# Editing a nanobody against a thioredoxin family protein

The target was a thioredoxin family protein from Candidatus Melainabacteria bacterium.

Target sequence: MQSIDPVEFEQIVTKTKNSKLIILDIYHDRCESCKQIEPVMEELKNDLSGNPNISFLKYDLSNPLTIYKSRKIAKELDLENLYKAQRYSGVVLFIDNNSKQVIDTLIAEYDITRYRKVIEERFKNLNS

Starting nanobody, numbered sequentially along the chain: DVQLVESGGGLVQPGGSLRLSCAASGRTFSSYRFGWFRQAPGKAREFVVAIKTNGGTVDAVSLEGRFTISRDNAKNTVYLQINSLRPEDTAVYYCASTTGVVGPALPLPEGYDYWGQGTLVTVSS

Backbone model:
């Protein structure tokens, strides 16, 4: 098995463990909608980079190496069962990090304002 | 109402490719979402891939990107390109459509109002 960059791995795990809301992108490099979601995720990451309570993960199903790396991170975050249950790509999941439950889903969605609305609504509920 | 007729099924060898067509007749084609489903003998109908009116697609993860949906609004036709065929891909393939509810229902059979009669794909050794 090929190893994961330990610095990158530690940074992702630490950030996510300290967050309340996880935004999980179910990605595959042959998935056209996944490629269109990618710039939306990058803009959201930039917009929310200063918020320690919101984290971003990618379950990258493109090849055995990316699957292995994604699942190693999921195992450290108690998300392994959630990852095993995923059946569709082109999907973004919103996860309550405390319960590990999916609390919202956007499918083949390219409009960033839809993402901002879901984030705002779901994050408010998690903080109340 | 819309009527859907699948074609292009047949017997293929493992590792081969096949393109299925779904001819849609009836009202405005461009306002419909389309999905491909399949059903192997003795198994439940399984989601393959879907396409929204905006061209966005949702893929079944287990199929490893081997299945590609496309639409041609000028020909009122939806396609399913199947690559790297395996014996487990043997199934009746169904085209489905809806103008209705979006979101979580797109990969679910209950999210679709209209269905074709199916076309059989057999992958043999």
């Amino acid at each position: 098995m090929q190893s994961i960059d330990p610095v990158e791995f530690e940074q992702i795990v630490t950030k996510t463990k300290n967050s309340k809301l996880i935004i999980l992108d179910i990605y595959h490099d042959r998935c056209e909608s996944c490629k269109q979601i990618e710039p939306v995720m990058e803009e959201l990451k930039n917009d929310l980079s200063g918020n320690p309570n919101i984290s971003f993960l990618k379950y990258d199903l493109s090849n055995p190496l990316t699957i292995y790396k994604s699942r190693k991170i999921a195992k450290e975050l108690d998300l392994e069962n959630l990852y095993k249950a995923q059946r569709y790509s082109g999907v973004v999941l919103f996860i309550d990090n405390n319960s590990k439950q999916v609390i919202d889903t956007l499918i083949a969605e390219y409009d960033i304002t839809r993402y901002r609305k879901v984030i705002e609504e779901r994050f408010k509920n998690l903080n109340s | 109402d819309v009527q859907l007729v699948e074609s292009g099924g047949g017997l293929v060898q493992p590792g081969g490719s096949l393109r299925l067509s779904c001819a849609a007749s009836g009202r405005t084609f461009s306002s419909y979402r389309f999905g491909w489903f399949r059903q192997a003998p003795g198994k439940a109908r399984e989601f393959v891939v879907a396409i929204k009116t905006n061209g966005g697609t949702v893929d079944a993860v287990s199929l490893e990107g081997r299945f590609t949906i496309s639409r041609d609004n000028a020909k009122n036709t939806v396609y399913l390109q199947i690559n790297s065929l395996r014996p487990e891909d043997t199934a009746v393939y169904y085209c489905a459509s809806t103008t209705g509810v979006v979101g979580p229902a797109l990969p679910l059979p209950e999210g679709y109002d209209y269905w074709g009669q199916g076309t059989l794909v057999t992958v043999s050794s």

All structures and binding effects described here were computed, not measured.

## CDR2 and CDR3 around target Ser33 and Ile107

The first mutant was T57S+P107L. Binder Thr57, in CDR2, had hydrogen-bonded through its backbone to target Ser33, and binder Pro107, in CDR3, had rested against target Tyr88. As a result of the two edits, predicted affinity increased, and the mutant became the parent, the design on which further edits were made. Ser57 kept the backbone bond, Leu107 reached target Ile107 as well as Tyr88, and binder Asp59 gained a hydrogen bond to target His28. The longer leucine may have covered more hydrophobic surface, although neither edit was tested alone.

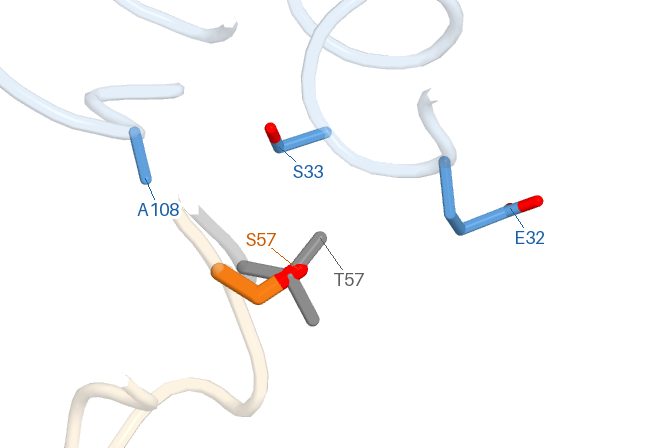
T57S near target Glu32, Ser33 and Ala108, with the old side chain in gray, the new one in orange and target residues in blue. Dashes in these pictures mark polar contacts in a single prediction; the text goes by what most predictions agree on, which may be fewer bonds.

K52F+L107P restored the proline and replaced binder Lys52. The lysine had hydrogen-bonded to the backbone of target Ile107 and Ala108, lain against Ala108 and formed a salt bridge with Glu109, while Leu107 had spanned target Tyr88 and Ile107. This form of the binder was predicted to grip the target far less tightly, and the parent was kept. No reliable bound arrangement emerged, so the cost of removing the lysine's polar bonds could not be separated from that of losing the leucine.

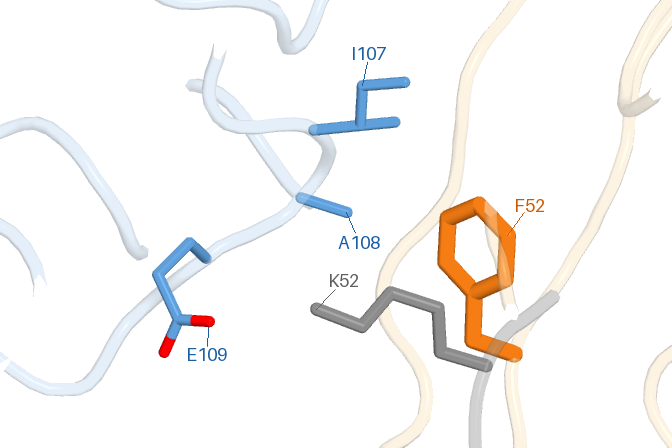
K52F beside target Ile107, Ala108 and Glu109.

N54F+D59Q altered two polar residues of CDR2. Asn54 had bonded to the backbone of target Ala108 and leaned on Tyr110. Asp59 had hydrogen-bonded to target His28 and Ser89, and its backbone had paired with that of Ser89. The mutant was expected to bind far less avidly than the parent, and its complex could not be modelled with confidence. Phenylalanine has no hydrogen-bonding group and glutamine is longer than aspartate and uncharged, so either could have disturbed these bonds.

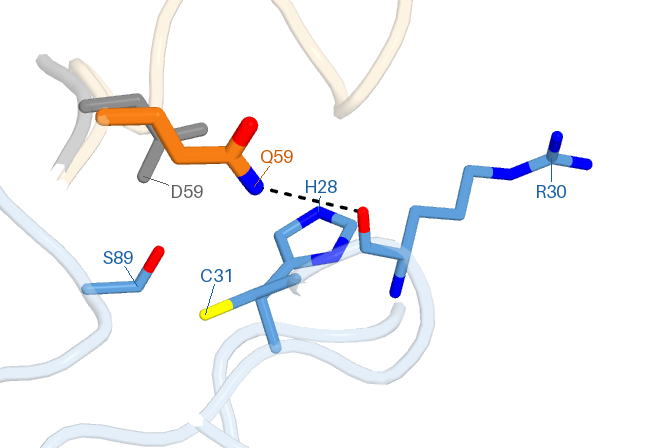
D59Q among target His28, Arg30, Cys31 and Ser89.

K52W+P104T exchanged Lys52, the partner of target Ile107, Ala108 and Glu109, along with CDR3 Pro104, which had only grazed target Thr105 and Ile107. Carrying these edits, the binder was predicted to bind much less readily. It found no convincing position on the target. Tryptophan may have been too bulky for the site, or removing the proline may have loosened CDR3.

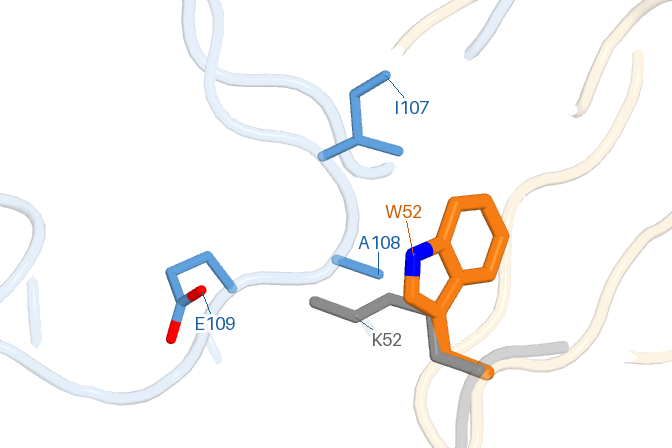
K52W with target Ile107, Ala108 and Glu109.

## Polar contacts at target His28, Ser89 and Ala108

S57H+D59T changed binder Ser57, whose backbone had bonded to target Ser33, and Asp59, which had held target His28 and Ser89. With both edits in place, predicted affinity held about level, and the parent was retained. His57 preserved the backbone bond and lay against target Glu32, whereas Thr59 only brushed target Arg87, Tyr88 and Ser89. Glu64 of the binder's framework now contacted target His28 and Cys31 and hydrogen-bonded to Ser89. This second carboxylate may have stood in for the missing aspartate.

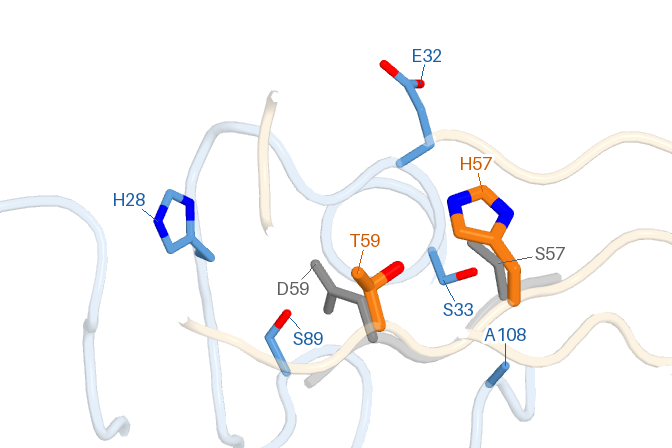
S57H+D59T near target His28, Glu32, Ser33 and Ser89.

K52F+S57V put hydrophobic residues in place of Lys52, with its bonds to target residues 107 to 109, and Ser57, next to target Ser33. This form was predicted to grip less tightly than the parent. Phe52 lay against target Ile107 and Ala108, and Val57 kept the backbone bond to Ser33. In this setting the ring's contact apparently did not repay the lost hydrogen bonds and salt bridge, though the valine may also have carried a cost.

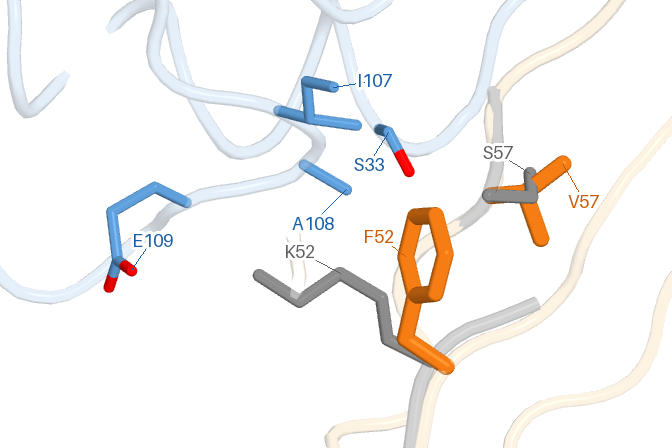
K52F+S57V with target Ser33, Ile107, Ala108 and Glu109.

N54T+D59L returned to binder Asn54, which had met target Ala108 and Tyr110, and Asp59, which had bonded to target His28 and Ser89. The mutant was expected to bind less avidly than the parent. Thr54 made no lasting contact, and Leu59 merely skimmed target residues 87 to 89. Binder Ala60 settled against target Tyr88, and binder Pro104 against target Thr105, but these contacts seemed a poor exchange for the hydrogen bonds.

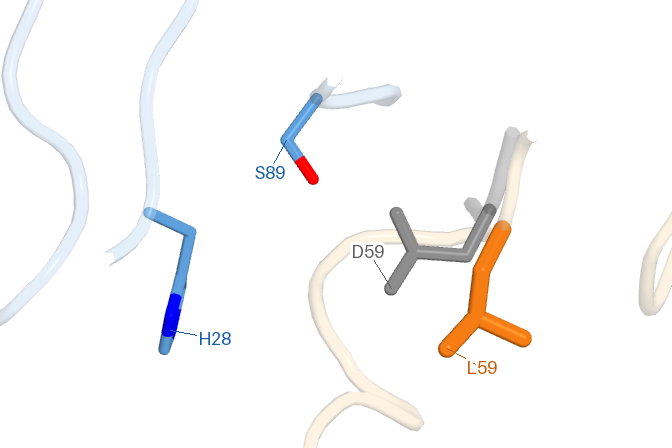
D59L beside target His28 and Ser89.

K52M+G103I replaced Lys52, the salt-bridge partner of target Glu109, and CDR3 Gly103, which had scarcely reached target Ile107. So edited, the binder was predicted to bind far less readily, and no dependable complex was obtained. Methionine has roughly the length of lysine without its charged amine, and isoleucine may have restricted a loop that glycine had left flexible.

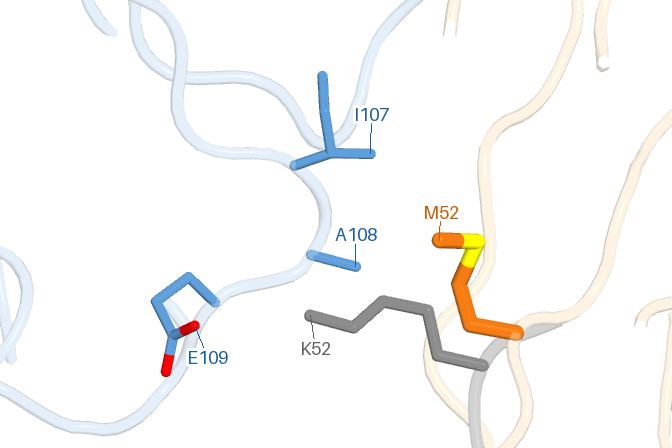
K52M near target Ile107, Ala108 and Glu109.

## The CDR2 segment from Asn54 to Asp59

In N54I+G56F, the edits fell on Asn54, bonded to the backbone of target Ala108, and on Gly56, which had lain in light contact with target Ser33, Ala108 and Tyr110. As a result of the pair, predicted affinity fell sharply. The binder's placement became uncertain. Isoleucine could not supply the asparagine's side-chain bond, and a phenyl ring may have crowded the tip of the loop.

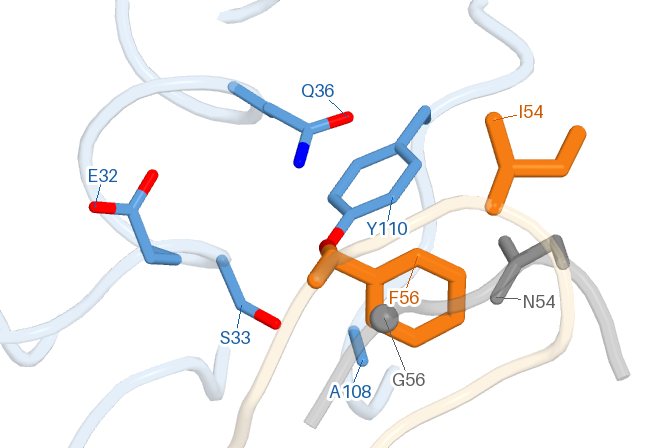
N54I+G56F among target Glu32, Ser33, Gln36, Ala108 and Tyr110.

S57G+V58S shortened two neighbouring binder side chains: Ser57, at target Ser33, and Val58, which had rested on target Ile107. This form was predicted to grip far less tightly than the parent and yielded no trustworthy bound structure. Serine probably gave up the valine's hydrophobic contact, while glycine may have made the adjoining backbone too mobile.

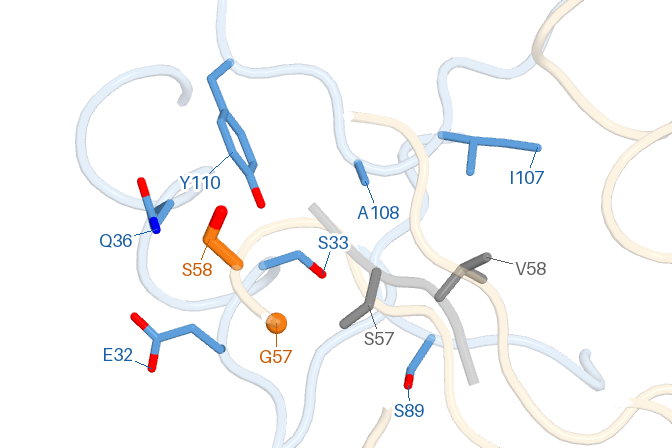
S57G+V58S laid onto the parent's pose, near target Ser33, Ser89, Ile107 and Ala108.

S57L+L107V enlarged Ser57, again at target Ser33, and trimmed binder Leu107, which had covered target Tyr88 and Ile107. The mutant was expected to bind much less avidly than the parent. Its contacts could not be assigned, but valine may have been too short to bridge the two target residues, or leucine ill suited to the polar surroundings of Ser33.

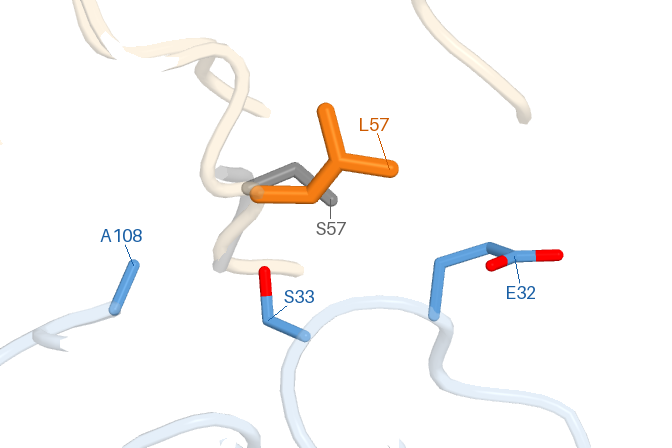
S57L beside target Glu32, Ser33 and Ala108.

S57G+D59E removed the side chain of Ser57, whose bond to target Ser33 ran through the backbone, and lengthened Asp59, the partner of target His28 and Ser89. With these edits the binder was predicted to bind far less readily, and no clear binding mode remained. Since glutamate kept the negative charge, the likelier causes were its extra reach, the flexibility of glycine, or both.

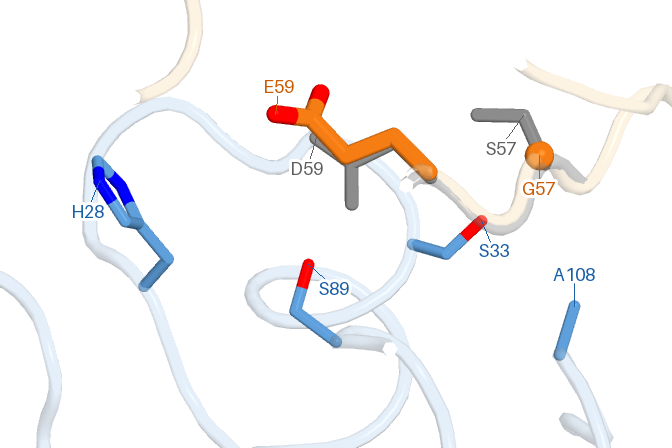
S57G+D59E with target His28, Ser33, Ser89 and Ala108.

## The target surface around Tyr88 and Ile107

R33N+P104R was made, as before, on the T57S+P107L parent. Binder Arg33, in CDR1, had made no persistent contact, and Pro104 had lightly touched target Thr105 and Ile107. As a result of these edits, predicted affinity rose, and the mutant became the parent. Asn33 likewise had no stable partner on the target, and Arg104 only grazed target Tyr88, Thr105 and Ile107. The contacts did not explain the gain.

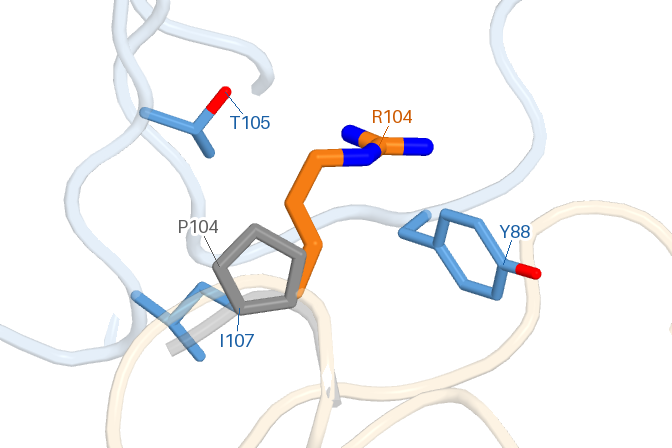
P104R near target Tyr88, Thr105 and Ile107.

S57N+V58I modestly enlarged Ser57, bonded to target Ser33, and Val58, set against target Ile107. This form was predicted to grip less tightly and was not carried forward. Asn57 had nevertheless kept its backbone bond and added a bond to the backbone of Ser33, and Ile58 reached target Ala108 as well as Ile107. The added contacts thus gave no account of the decline.

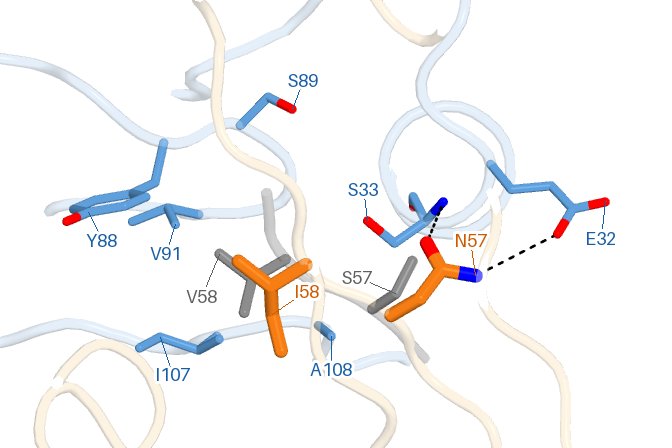
S57N+V58I among target Ser33, Tyr88, Val91, Ile107 and Ala108.

K52F+G103D replaced Lys52, still bonded to target Ile107, Ala108 and Glu109, and Gly103, at the edge of target Ile107. The mutant was expected to bind more avidly than the parent and took its place. Phe52 lay against target Ile107 and Ala108, while Asp103 made only slight contact with Ile107. Binder Val102 and Arg104 now pressed on that isoleucine, and Val58 left it. Because K52F had accompanied losses in two earlier mutants, its value probably depended on its surroundings, here a CDR3 that shared in covering Ile107.

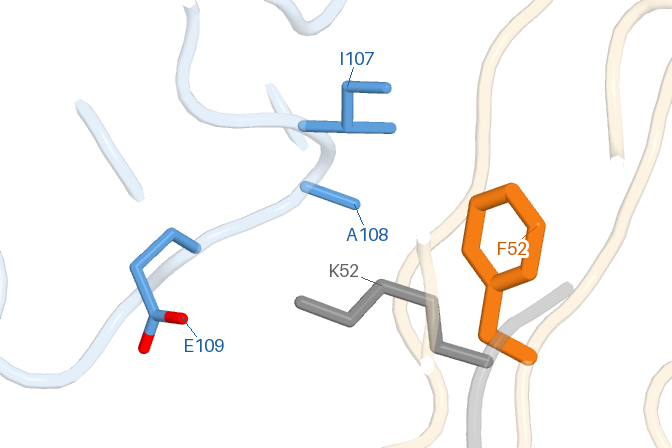
K52F with target Ile107, Ala108 and Glu109.

V58Q+D59S changed binder Val58, which now sat on target Tyr88, Gly90 and Val91, and Asp59, still bonded to target His28 and Ser89. Bearing these edits, the binder was predicted to bind much less readily and could not be placed reliably. A polar amide on a largely nonpolar patch, together with loss of the carboxylate, may have detached CDR2 from this target strand.

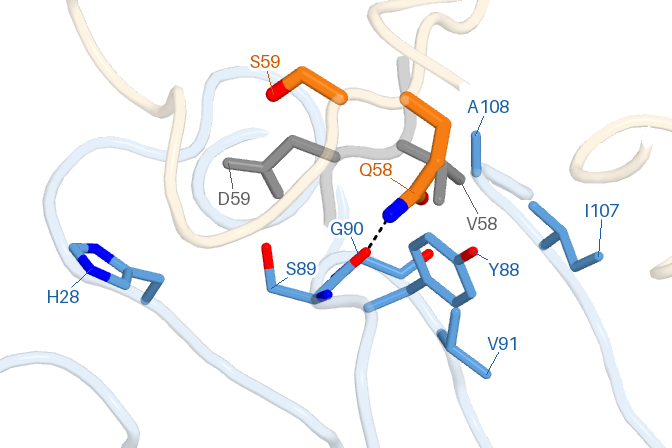
V58Q+D59S near target His28, Tyr88, Ser89, Gly90 and Val91.

N54I+V58L exchanged Asn54, bonded to the backbone of target Ala108, and Val58, on the same patch of target Tyr88, Gly90 and Val91. As a result, predicted affinity dropped steeply, and the parent stood. No well-defined complex was found. The missing asparagine bond was one plausible cause, and a poor fit of the longer leucine was another.

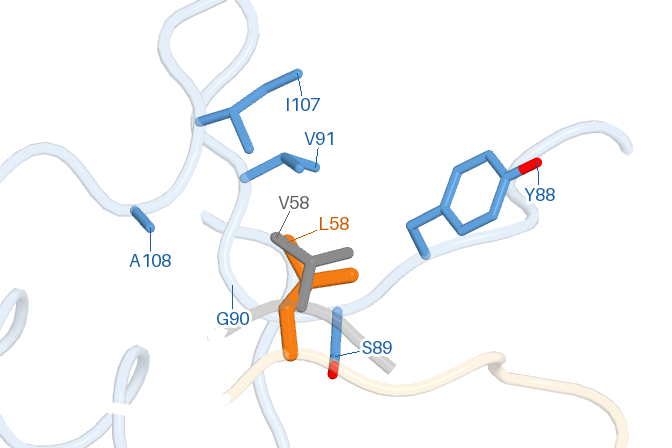
V58L among target Tyr88, Ser89, Gly90, Val91 and Ile107.

T98S+D103R altered two CDR3 residues: Thr98, which had no sustained contact with the target, and Asp103, which had just brushed target Ile107. This form was predicted to grip more tightly and became the parent. Ser98 also lacked a stable contact, but Arg103 lay along target Ile107 and hydrogen-bonded to the backbone of Ile107 and Ala108, while binder Val102 lost its contact with Ile107. Arginine thus supplied the kind of backbone bonds once made by Lys52. This was the likeliest source of the gain, although a contribution from T98S could not be excluded.

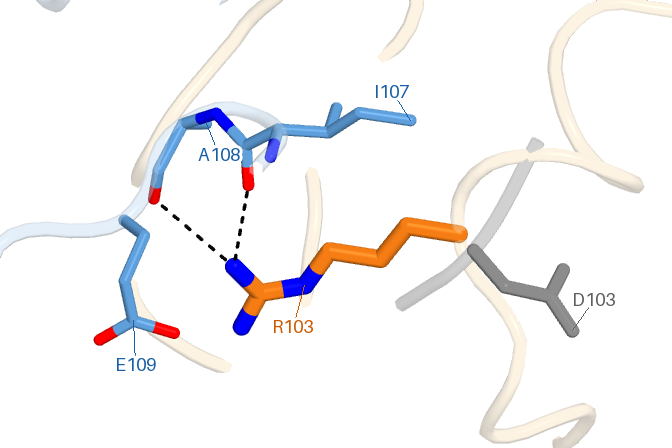
D103R beside target Ile107, Ala108 and Glu109.

## The interface as a whole

The T98S+D103R mutant was the best design overall. It differed from the start by R33N+K52F+T57S+T98S+G103R+P104R+P107L and was predicted to bind far better, through a confidently modelled interface.

Final sequence: DVQLVESGGGLVQPGGSLRLSCAASGRTFSSYNFGWFRQAPGKAREFVVAIFTNGGSVDAVSLEGRFTISRDNAKNTVYLQINSLRPEDTAVYYCASSTGVVRRALLLPEGYDYWGQGTLVTVSS

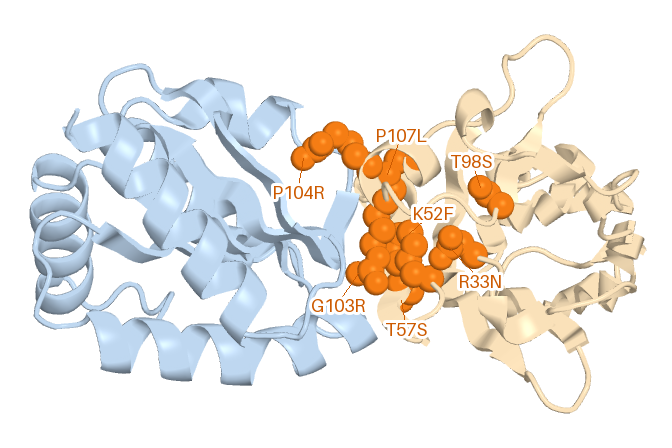
The final complex, with the target in pale blue, the binder in pale orange and the side chains that differ from the start as orange spheres.

The predictions favoured a binder that covered target Tyr88 and Ile107 while hydrogen-bonding to the nearby backbone. Binder Phe47, Val58, Val61 and Leu107 supplied hydrophobic side chains around Tyr88, and Phe52, Arg103 and Arg104 lay against Ile107. The target backbone at Ile107 and Ala108 suited hydrogen-bond donors, namely Asn54 together with first Lys52 and later Arg103. A short acidic side chain at binder position 59 engaged target His28 and Ser89. The binder's own backbone at Ser57, Asp59, Val61 and Glu64 bonded to target Ser33, Ser89, Arg87 and Arg30, respectively.

Since all edits came in pairs, the cautions about single positions remained inferences. The predictions argued against replacing Asn54 or Val58, even conservatively, and against exchanging Leu107 for proline or valine. They favoured keeping Ser57 and Asp59, whose replacement was tolerated only in the mutant where Glu64 took up the aspartate's partners. They also discouraged hydrophobic residues at position 52, except for phenylalanine alongside a remodelled CDR3 that joined it on target Ile107.